Student: The target is yeast RAM2, the alpha subunit shared by protein farnesyltransferase and geranylgeranyltransferase type 1.

Its sequence: MEEYDYSDVKPLPIETDLQDELCRIMYTEDYKRLMGLARALISLNELSPRALQLTAEIIDVAPAFYTIWNYRFNIVRHMMSESEDTVLYLNKELDWLDEVTLNNPKNYQIWSYRQSLLKLHPSPSFKRELPILKLMIDDDSKNYHVWSYRKWCCLFFSDFQHELAYASDLIETDIYNNSAWTHRMFYWVNAKDVISKVELADELQFIMDKIQLVPQNISPWTYLRGFQELFHDRLQWDSKVVDFATTFIGDVLSLPIGSPEDLPEIESSYALEFLAYHWGADPCTRDNAVKAYSLLAIKYDPIRKNLWHHKINNLN

The starting nanobody: QVQLVESGGGMVQPGGSLRLSCAASGYIFSIYAMSWVRRAPGKGPEWVSTISGSGGSTSYADSVKGRFTISRDNAKNTLYLQMNSLKPEDTALYYCARDLTTYYDSSGYEFDYWGQGTQVTVSS

Computed backbone of the complex, before any changes:
């Protein structure tokens, strides 16, 4: 770690108003010193190694402070322009940022700054981004900012070649990983202008295979419904999907709706929900939808019975 | 600021053993795969071994399988290569490299940082 001399710098004091006075008890003496030095160096427009180090110290204690990130960016842009190896300089900054990311996993400023570095980079590499993205997603698969940054990378590099396989690997590791299913949909929406009939057939087979492994998993059923909604004009959705879903409910639709004790167990309540949604879209099959929602309300998902009654009431 | 510093090279007779070390700094060591690459006199670089960031997956060139063991200590930011049953053909400058190669890539190896190398000489 570099130790720098700031004895020539007159720290500028914290400007206060009423709200700043109420927050003043949160300020340490170290924080006041760092911010005083930062305000002074910013006013001097000093773009130096000691200024760079000062921004790192401030980010360590106040990572949400936009002004310091912007000042650091200006320093990096200046110093890289004087460097004999611009690529190496920016790769070092990205390596530093990886460590900041590890210590601040919920901070969105980090990912915005990272985008700015990649836009500045003369030879950016998507492969170089993958280790930190994997670490952060493995640590928290619900980290919206990390997933948003990965999607931004795909668009920035115009590179989706590994994203279907990546989503597949995550689903293979944890078939319940809804973020992986969502990212798989992102691929189909964004990666191609035209999706072939073979690709659509292969994707339907992938979905059906994953449902067959764990029929009571909501993620692939939700994905299947979303895929149909987005691609219905390009997807010849035929009796194959309906016949497939029906195998998970047996013959419950042929039984009278009576006591829950008289109804058999089924392999998937989500199959019944999917069929109800499908049949509800067509007046010719609306009675089947009403029966499916009634069965969900009575036995197969009674915790959500008010939702199912609402769906019945709203059928057109 | 990424630095990779190899050590542990030297002279050894055929059949002997050496343990190479690589001290890593300036990055999050545990999230990157690491590789050993060697360059014999008059030859180009030859990949020797790779270990995943966690240490859970290893791979070896056919010429060294069963004789060399790659390992890492993520708490000490150190990569190792235990070399047993050394042969004169193993004489080379051994480099530690940070490995960006993914299993999706079939076209070759991609290393973004290299050490200076440590010399291993196997001769009677």
């Amino acid at each position: 770690m570099e130790e720098y001399d700031y004895s020539d710098v007159k720290p500028l004091p914290i400007e206060t108003d009423l709200q700043d006075e109420l927050c003043r008890i949160m300020y340490t003496e170290d924080y006041k010193r760092l911010m005083g030095l930062a305000r002074a160096l910013i006013s001097l427009n000093e773009l130096s190694p000691r200024a760079l180090q000062l921004t790192a110290e401030i980010i360590d204690v106040a990572p949400a402070f936009y002004t310091i990130w912007n000042y650091r960016f200006n320093i990096v842009r200046h110093m890289m322009s004087e460097s004999e190896d611009t690529v190496l300089y920016l790769n070092k900054e990205l390596d530093w940022l990886d460590e900041v990311t590890l210590n601040n996993p919920k901070n969105y400023q980090i990912w915005s700054y990272r985008q700015s570095l990649l836009k500045l980079h003369p030879s950016p590499s998507f492969k170089r981004e993958l280790p930190i993205l994997k670490l952060m997603i493995d640590d928290d698969s619900k980290n919206y900012h990390v997933w948003s940054y990965r999607k931004w990378c795909c668009l920035f590099f115009s590179d989706f070649q590994h994203e279907l396989a990546y989503a597949s690997d995550l689903i293979e590791t944890d078939i319940y990983n809804n973020s992986a299913w969502t990212h798989r949909m992102f691929y189909w929406v964004n990666a191609k202008d035209v999706i072939s009939k073979v690709e659509l057939a292969d994707e339907l087979q992938f979905i059906m295979d994953k449902i067959q492994l764990v029929p009571q998993n909501i993620s692939p059923w939700t994905y299947l419904r979303g895929f149909q909604e987005l691609f219905h004009d390009r997807l010849q959705w035929d009796s194959k999907v309906v016949d497939f879903a029906t195998t998970f409910i047996g013959d419950v639709l042929s039984l009278p709706i009576g006591s829950p004790e008289d109804l058999p167990e089924i392999e998937s309540s989500y199959a019944l929900e999917f069929l109800a949604y499908h049949w509800g879209a067509d007046p010719c099959t609306r009675d089947n939808a009403v029966k499916a929602y009634s069965l969900l309300a009575i036995k197969y998902d009674p915790i959500r019975k008010n939702l199912w009654h609402h769906k019945i009431n709203n059928l057109n | 600021q990424v630095q990779l510093v190899e050590s542990g090279g030297g002279m050894v007779q055929p059949g002997g053993s050496l343990r190479l070390s690589c001290a890593a700094s300036g990055y999050i060591f545990s999230i990157y795969a690491m590789s050993w690459v060697r360059r014999a006199p008059g030859k180009g670089p030859e990949w020797v071994s790779t270990i995943s960031g966690s240490g859970g997956s290893t791979s070896y060139a056919d010429s060294v399988k069963g004789r060399f063991t790659i390992s890492r200590d993520n708490a000490k930011n150190t990569l190792y290569l235990q070399m047993n049953s050394l042969k004169p053909e193993d004489t080379a400058l051994y480099y530690c490299a940070r490995d960006l190669t993914t299993y999706y890539d079939s076209s070759g190896y991609e290393f973004d940082y290299w050490g200076q190398g440590t010399q291993v000489t196997v001769s009677s």

What is the site like?

Tutor: It is mostly helical, mixing charged residues such as D95, K127 and R128 with nonpolar ones such as L102, P131 and L135. All structures and binding effects here are computed predictions rather than measurements. Numbering is sequential along each chain, with no antibody scheme.

Student: The starting nanobody is our baseline until another design outranks it. What does the substitution Y109S do in its CDR3?

Tutor: It ranks slightly better and becomes the baseline. Neither side chain touches the target consistently. Binder Y103 loses its hydrogen bond to target D169, and binder Y104 leaves target A165, so the contacts don't explain the gain.

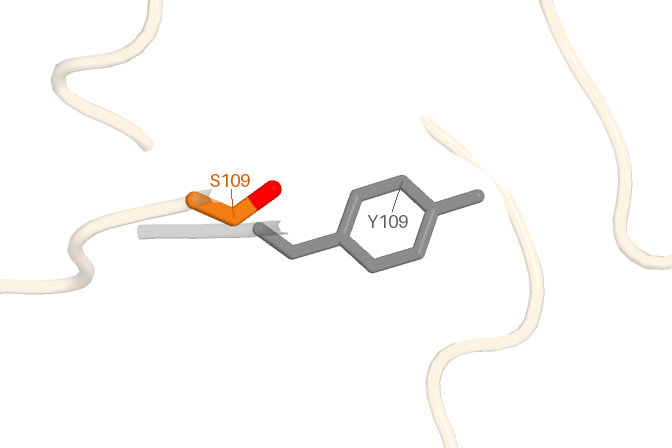
Binder Y109S is shown with the old side chain gray and the new one orange; target residues, blue in close-ups, are too distant to appear. Only one of the repeated predictions is pictured each time, with dashes for its possible hydrogen bonds; the text goes by what most predictions agree on, which may be fewer bonds.

Student: What about Y27F/G53W?

Tutor: That design is predicted to bind more weakly and is dropped. Binder position 27, in CDR1, grazes target E99 with or without its hydroxyl. In CDR2, tryptophan rests against target K134, where glycine has no lasting contact. An added contact need not improve a design.

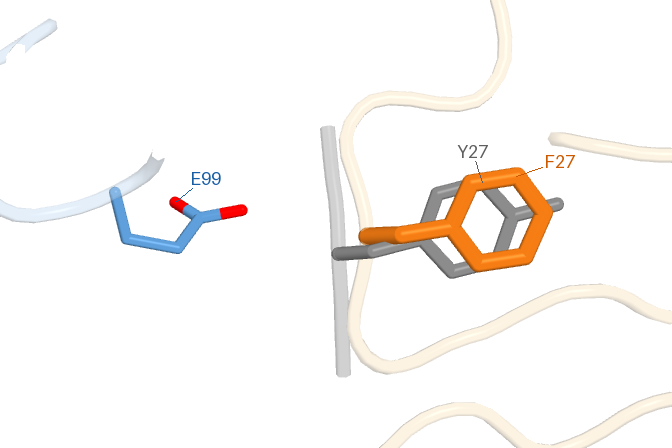
Binder Y27F appears beside target E99.

Student: And Y27F/F111Y?

Tutor: It ranks about level, so the baseline stays. Binder F27 still grazes target E99, and neither ring at CDR3 position 111 engages the target. Hydrogen bonds appear from binder Q1 to target K92 and from binder Y103 and Y104 to target D169, while binder Y113 leaves target L88.

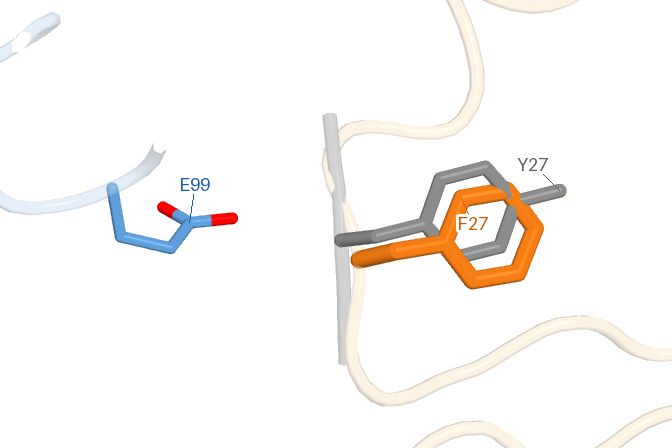
Target E99 is drawn with binder Y27F.

Student: How does Y27F/S107T fare?

Tutor: It is expected to reduce affinity slightly and is set aside. Binder position 27 keeps its light touch. In CDR3, threonine hydrogen-bonds to target K127, which serine only brushes, and binder Y104 and D105 gain packing. Binder Y113 again leaves target L88, but the cause of the decline is unclear.

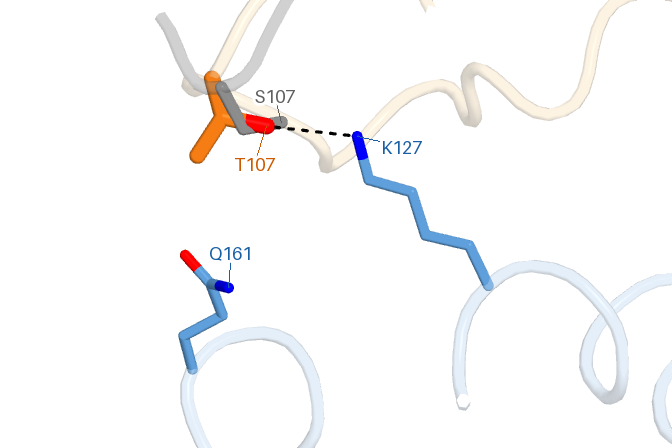
Binder S107T is shown with target K127 and Q161.

Student: What happens with Y27F/F111M?

Tutor: It is less likely to bind, by the model, and the baseline holds. The nanobody cannot be placed reliably, so there are no new contacts to read. Binder F111 has no regular target partner, though its ring might support CDR3 in a way flexible methionine cannot.

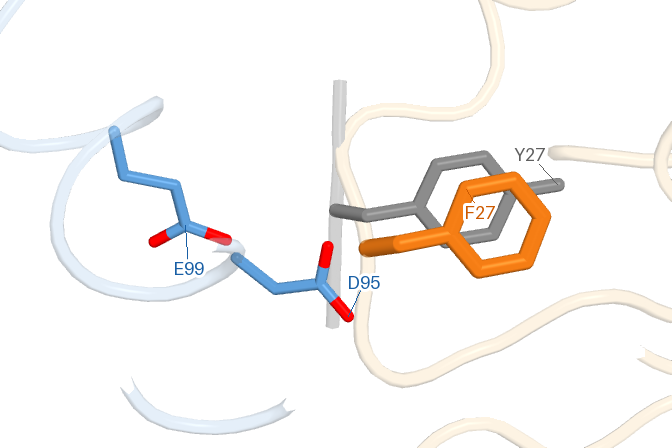
Binder Y27F is pictured with target D95 and E99.

Student: And G26N/Y113D?

Tutor: Predicted binding is essentially unchanged, and neither is kept. In CDR1, glycine skims target D95 and E99, asparagine only D95. In CDR3, aspartate gives up tyrosine's hydrogen bond to target D95 and scarcely reaches target L88. New contacts, including a hydrogen bond from binder Y32 to target R128, may compensate.

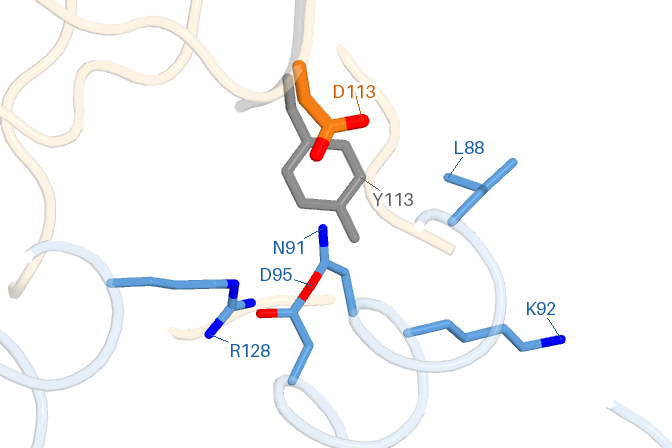
Binder Y113D is shown among target L88, N91, K92, D95 and R128.

Student: What does Y27F/D99A do?

Tutor: It is predicted to strengthen binding slightly, and both join the baseline. Binder F27 now has no lasting contact, and CDR3 position 99 has none before or after. The nanobody shifts: its I31 gains target D98 and L102, and its S109 hydrogen-bonds to target K127, while its Y32 and R98 lose their bonds to target D98 and D95. Removing a charge may let CDR3 settle differently, but neither substitution is isolated.

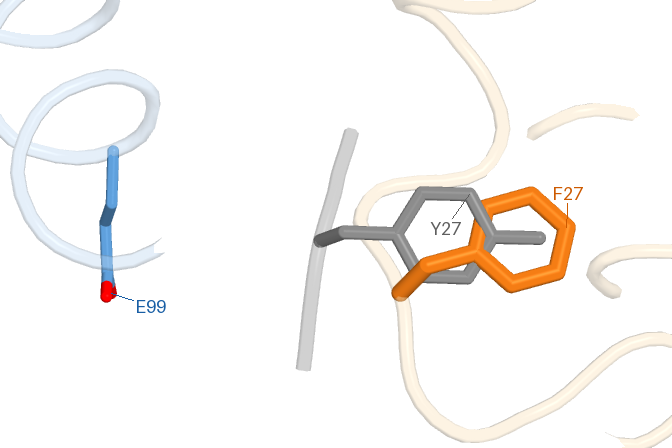
The view shows binder Y27F and target E99.

Student: How about I28L/Y32F/S52R?

Tutor: It ranks far worse and is discarded, with no dependable placement. In the baseline, CDR1's I28 lies against target D98, E99 and L102, its Y32 meets target P131, and CDR2's S52 has no steady partner. Disturbed CDR1 packing is plausible, though any of the three could be responsible.

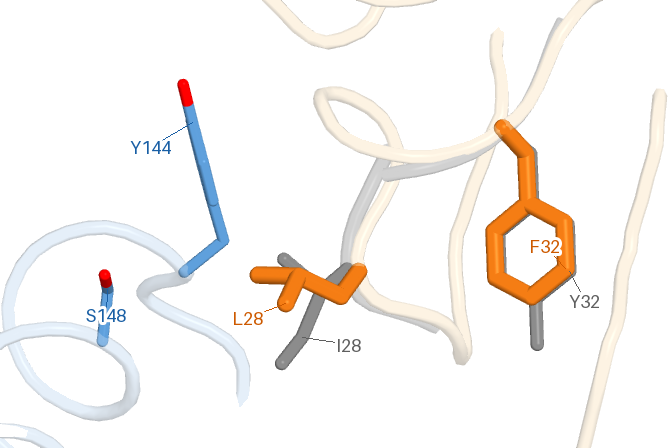
Binder I28L/Y32F is shown with target Y144 and S148, the old binder laid onto the new pose.

Student: And A99D/T101E?

Tutor: The pair is predicted to weaken binding, so the baseline stands. Binder A99 has no lasting contact, and its neighbour T101 just reaches target L130. Two added negative charges might unsettle CDR3, but the resulting pose is too uncertain to tell.

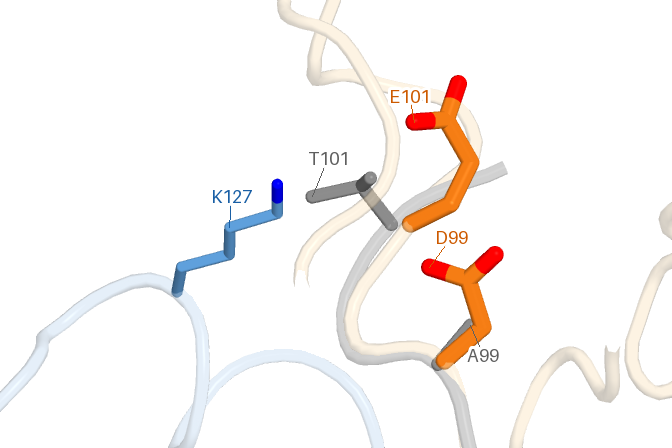
Binder A99D/T101E appears with target K127, the old binder superimposed on the new pose.

Student: What about I28L/A99D?

Tutor: It ranks worse and is not kept. Leucine meets target D98, E99 and L102 just as isoleucine does, and binder position 99 stays out of contact. Yet the nanobody moves: its Y32 regains a hydrogen bond to target D98, but its I31 leaves target D98 and L102, and its L100 leaves target K127. That partly undoes the earlier shift, suggesting an indirect role for binder position 99.

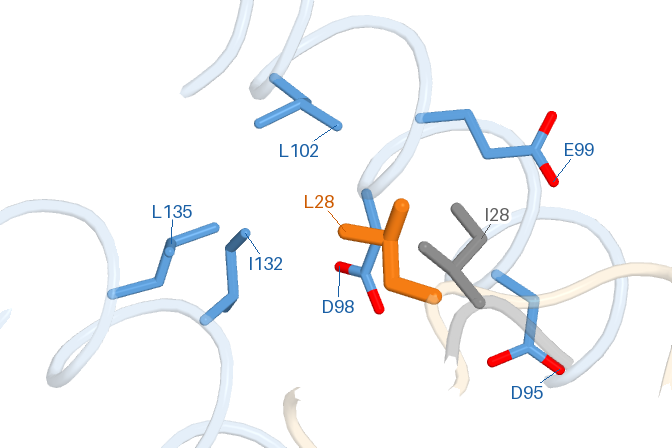
Binder I28L is drawn with target D95, D98, E99, L102, I132 and L135.

Student: What comes of S30K/S106A?

Tutor: It is expected to enhance affinity, and both are carried forward. In CDR1, the longer lysine brushes target L102 and L135, where serine has no regular contact. CDR3 position 106 remains unengaged. Such light contact hardly explains the gain, and neither substitution can take sole credit.

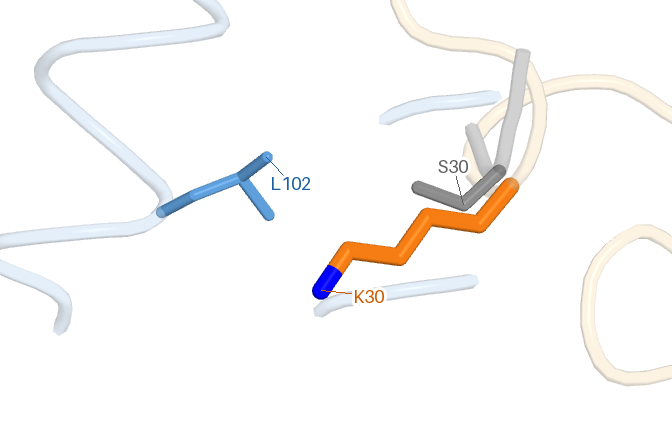
Binder S30K is shown near target L102.

Student: And I28L/A99D on this baseline?

Tutor: Here it is predicted to bind far more weakly and is dropped again. Binder position 28 keeps target L102 but trades target E99 for D98. The pose shifts, with the same packing losses at binder I31 and L100 as before. The contacts don't explain why the penalty is larger.

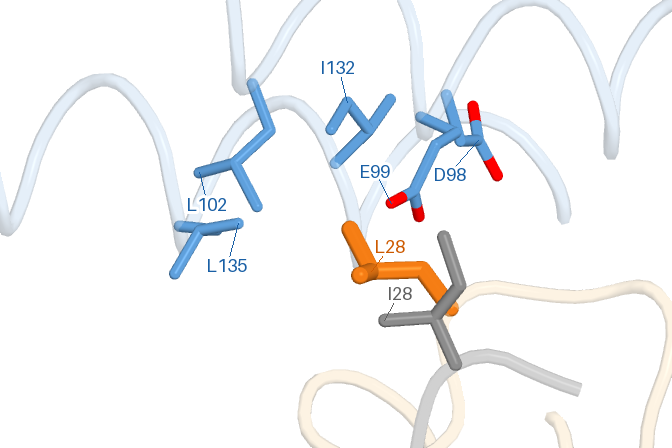
Binder I28L appears among target D98, E99, L102, I132 and L135.

Student: How does I31V/S109F do?

Tutor: By the model it is far less likely to bind, with no trustworthy pose, so the baseline remains. Binder I31 nestles among target D98, L102, P131, I132 and L135, and binder S109 hydrogen-bonds to target K127. The smaller valine may fill that patch less well, and phenylalanine's side chain cannot make that bond. Either could matter.

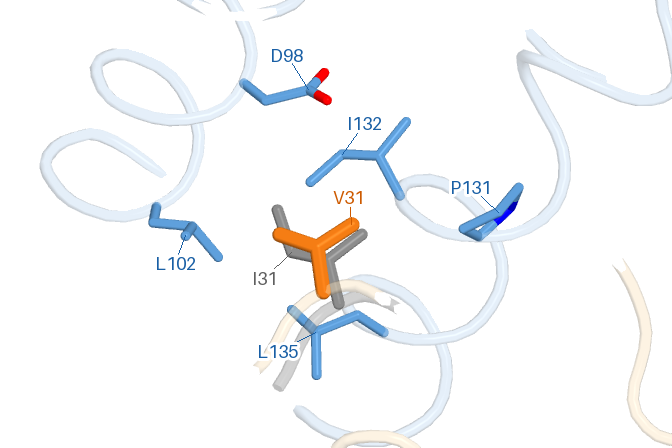
Binder I31V is pictured with target D98, L102, P131, I132 and L135.

Student: What about Y32W?

Tutor: It is predicted to bind more tightly and becomes the baseline. Tyrosine rests on target P131, while tryptophan covers both P131 and R128, its broad ring probably suiting proline and arginine's flat end. The nanobody shifts, restoring the salt bridge from its R98 to target D95. Its T102 replaces its Y103 against target H162, and that tyrosine hydrogen-bonds to the backbone of target L130. Binder I31 leaves target D98 and L102, so those contacts seem dispensable.

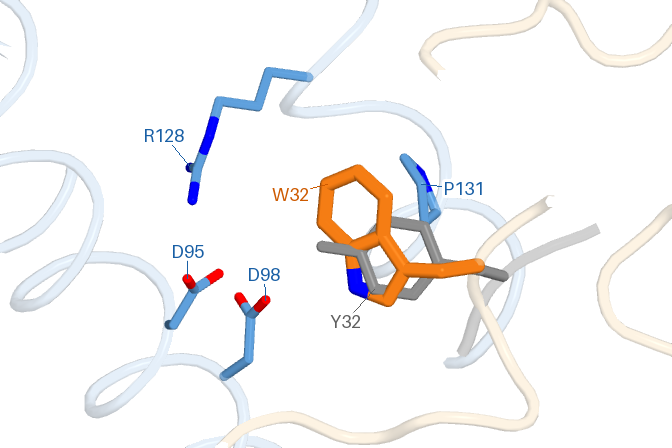
Binder Y32W is shown with target D95, D98, R128 and P131.

Student: And I28L/S52R?

Tutor: It is expected to reduce affinity and is set aside. Leucine keeps target D98, E99 and L102, and binder position 52 stays unengaged, while binder Y113 loses target L88. Every design containing I28L ranks worse, hinting that isoleucine's branching fits better, but that substitution never appears alone.

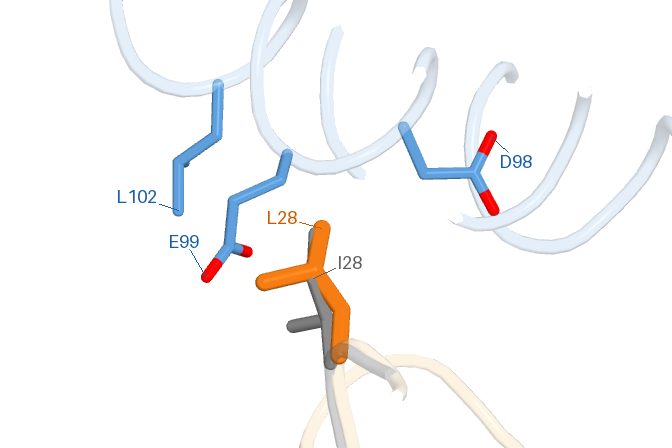
Binder I28L is drawn beside target D98, E99 and L102.

Student: What does Y104A do?

Tutor: It is predicted to weaken binding, so tyrosine stays. This CDR3 residue lies against target H162, A165 and Y166, hydrogen-bonding to target D169 and the Y166 backbone. Alanine, lacking both ring and hydroxyl, keeps none of that. Binder Y103 also loses target L130, so Y104 may help position its neighbour.

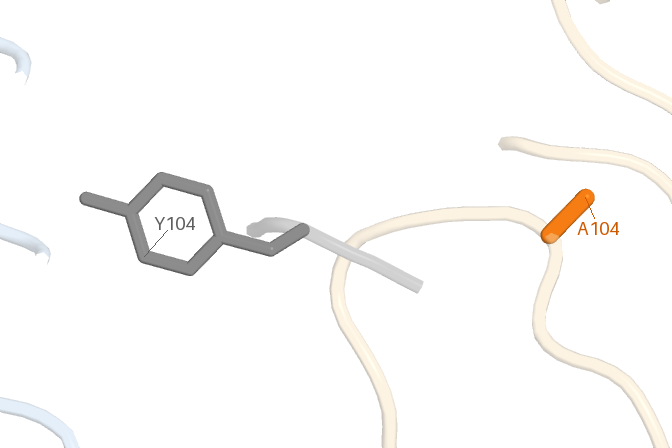
Binder Y104A is shown with the old binder laid onto the new pose and no target residue near enough to draw.

Student: Which design is best overall?

Tutor: The one carrying Y27F/S30K/Y32W/D99A/S106A/Y109S. It ranks far better than the start, with moderate confidence in its predicted interface.

Its sequence: QVQLVESGGGMVQPGGSLRLSCAASGFIFKIWAMSWVRRAPGKGPEWVSTISGSGGSTSYADSVKGRFTISRDNAKNTLYLQMNSLKPEDTALYYCARALTTYYDASGSEFDYWGQGTQVTVSS

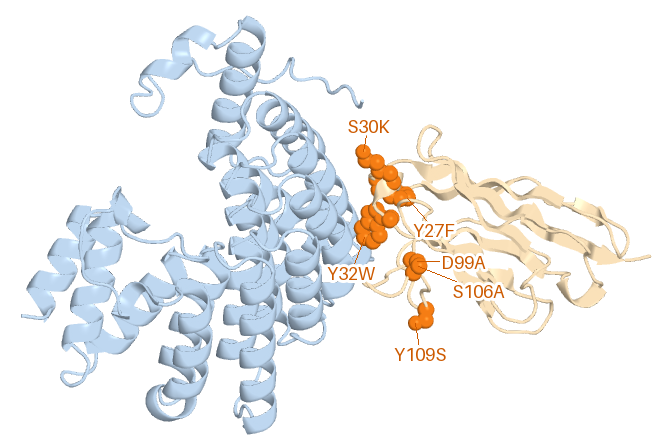
The whole final complex shows the target pale blue, the binder pale orange and side chains that differ from the start as orange spheres.

Student: What does this target want from a binder?

Tutor: In CDR1, the predictions favor branched nonpolar side chains and a broad aromatic ring: binder I28 against target D98, E99 and L102, binder I31 against target P131, I132 and L135, and binder W32 across target R128 and P131.

In CDR3, they favor tyrosines that both pack and hydrogen-bond: binder Y103 by target L130, K134 and R150, binder Y104 by target Y166 and D169, and binder Y113 by target D95, though that one seems more replaceable. Binder L100 and T102 pack against target K127, while binder R98 and D112 pair with the opposite charges of target D95 and R128. Among these interface residues, single substitutions support W32 and Y104 most directly.

The predictions also favor keeping serine at binder position 109, along with the pairs Y27F/D99A and S30K/S106A. They argue against stripping the ring from binder Y104 and, on evidence from combined substitutions only, against I28L, restoring binder D99, or I31V/S109F.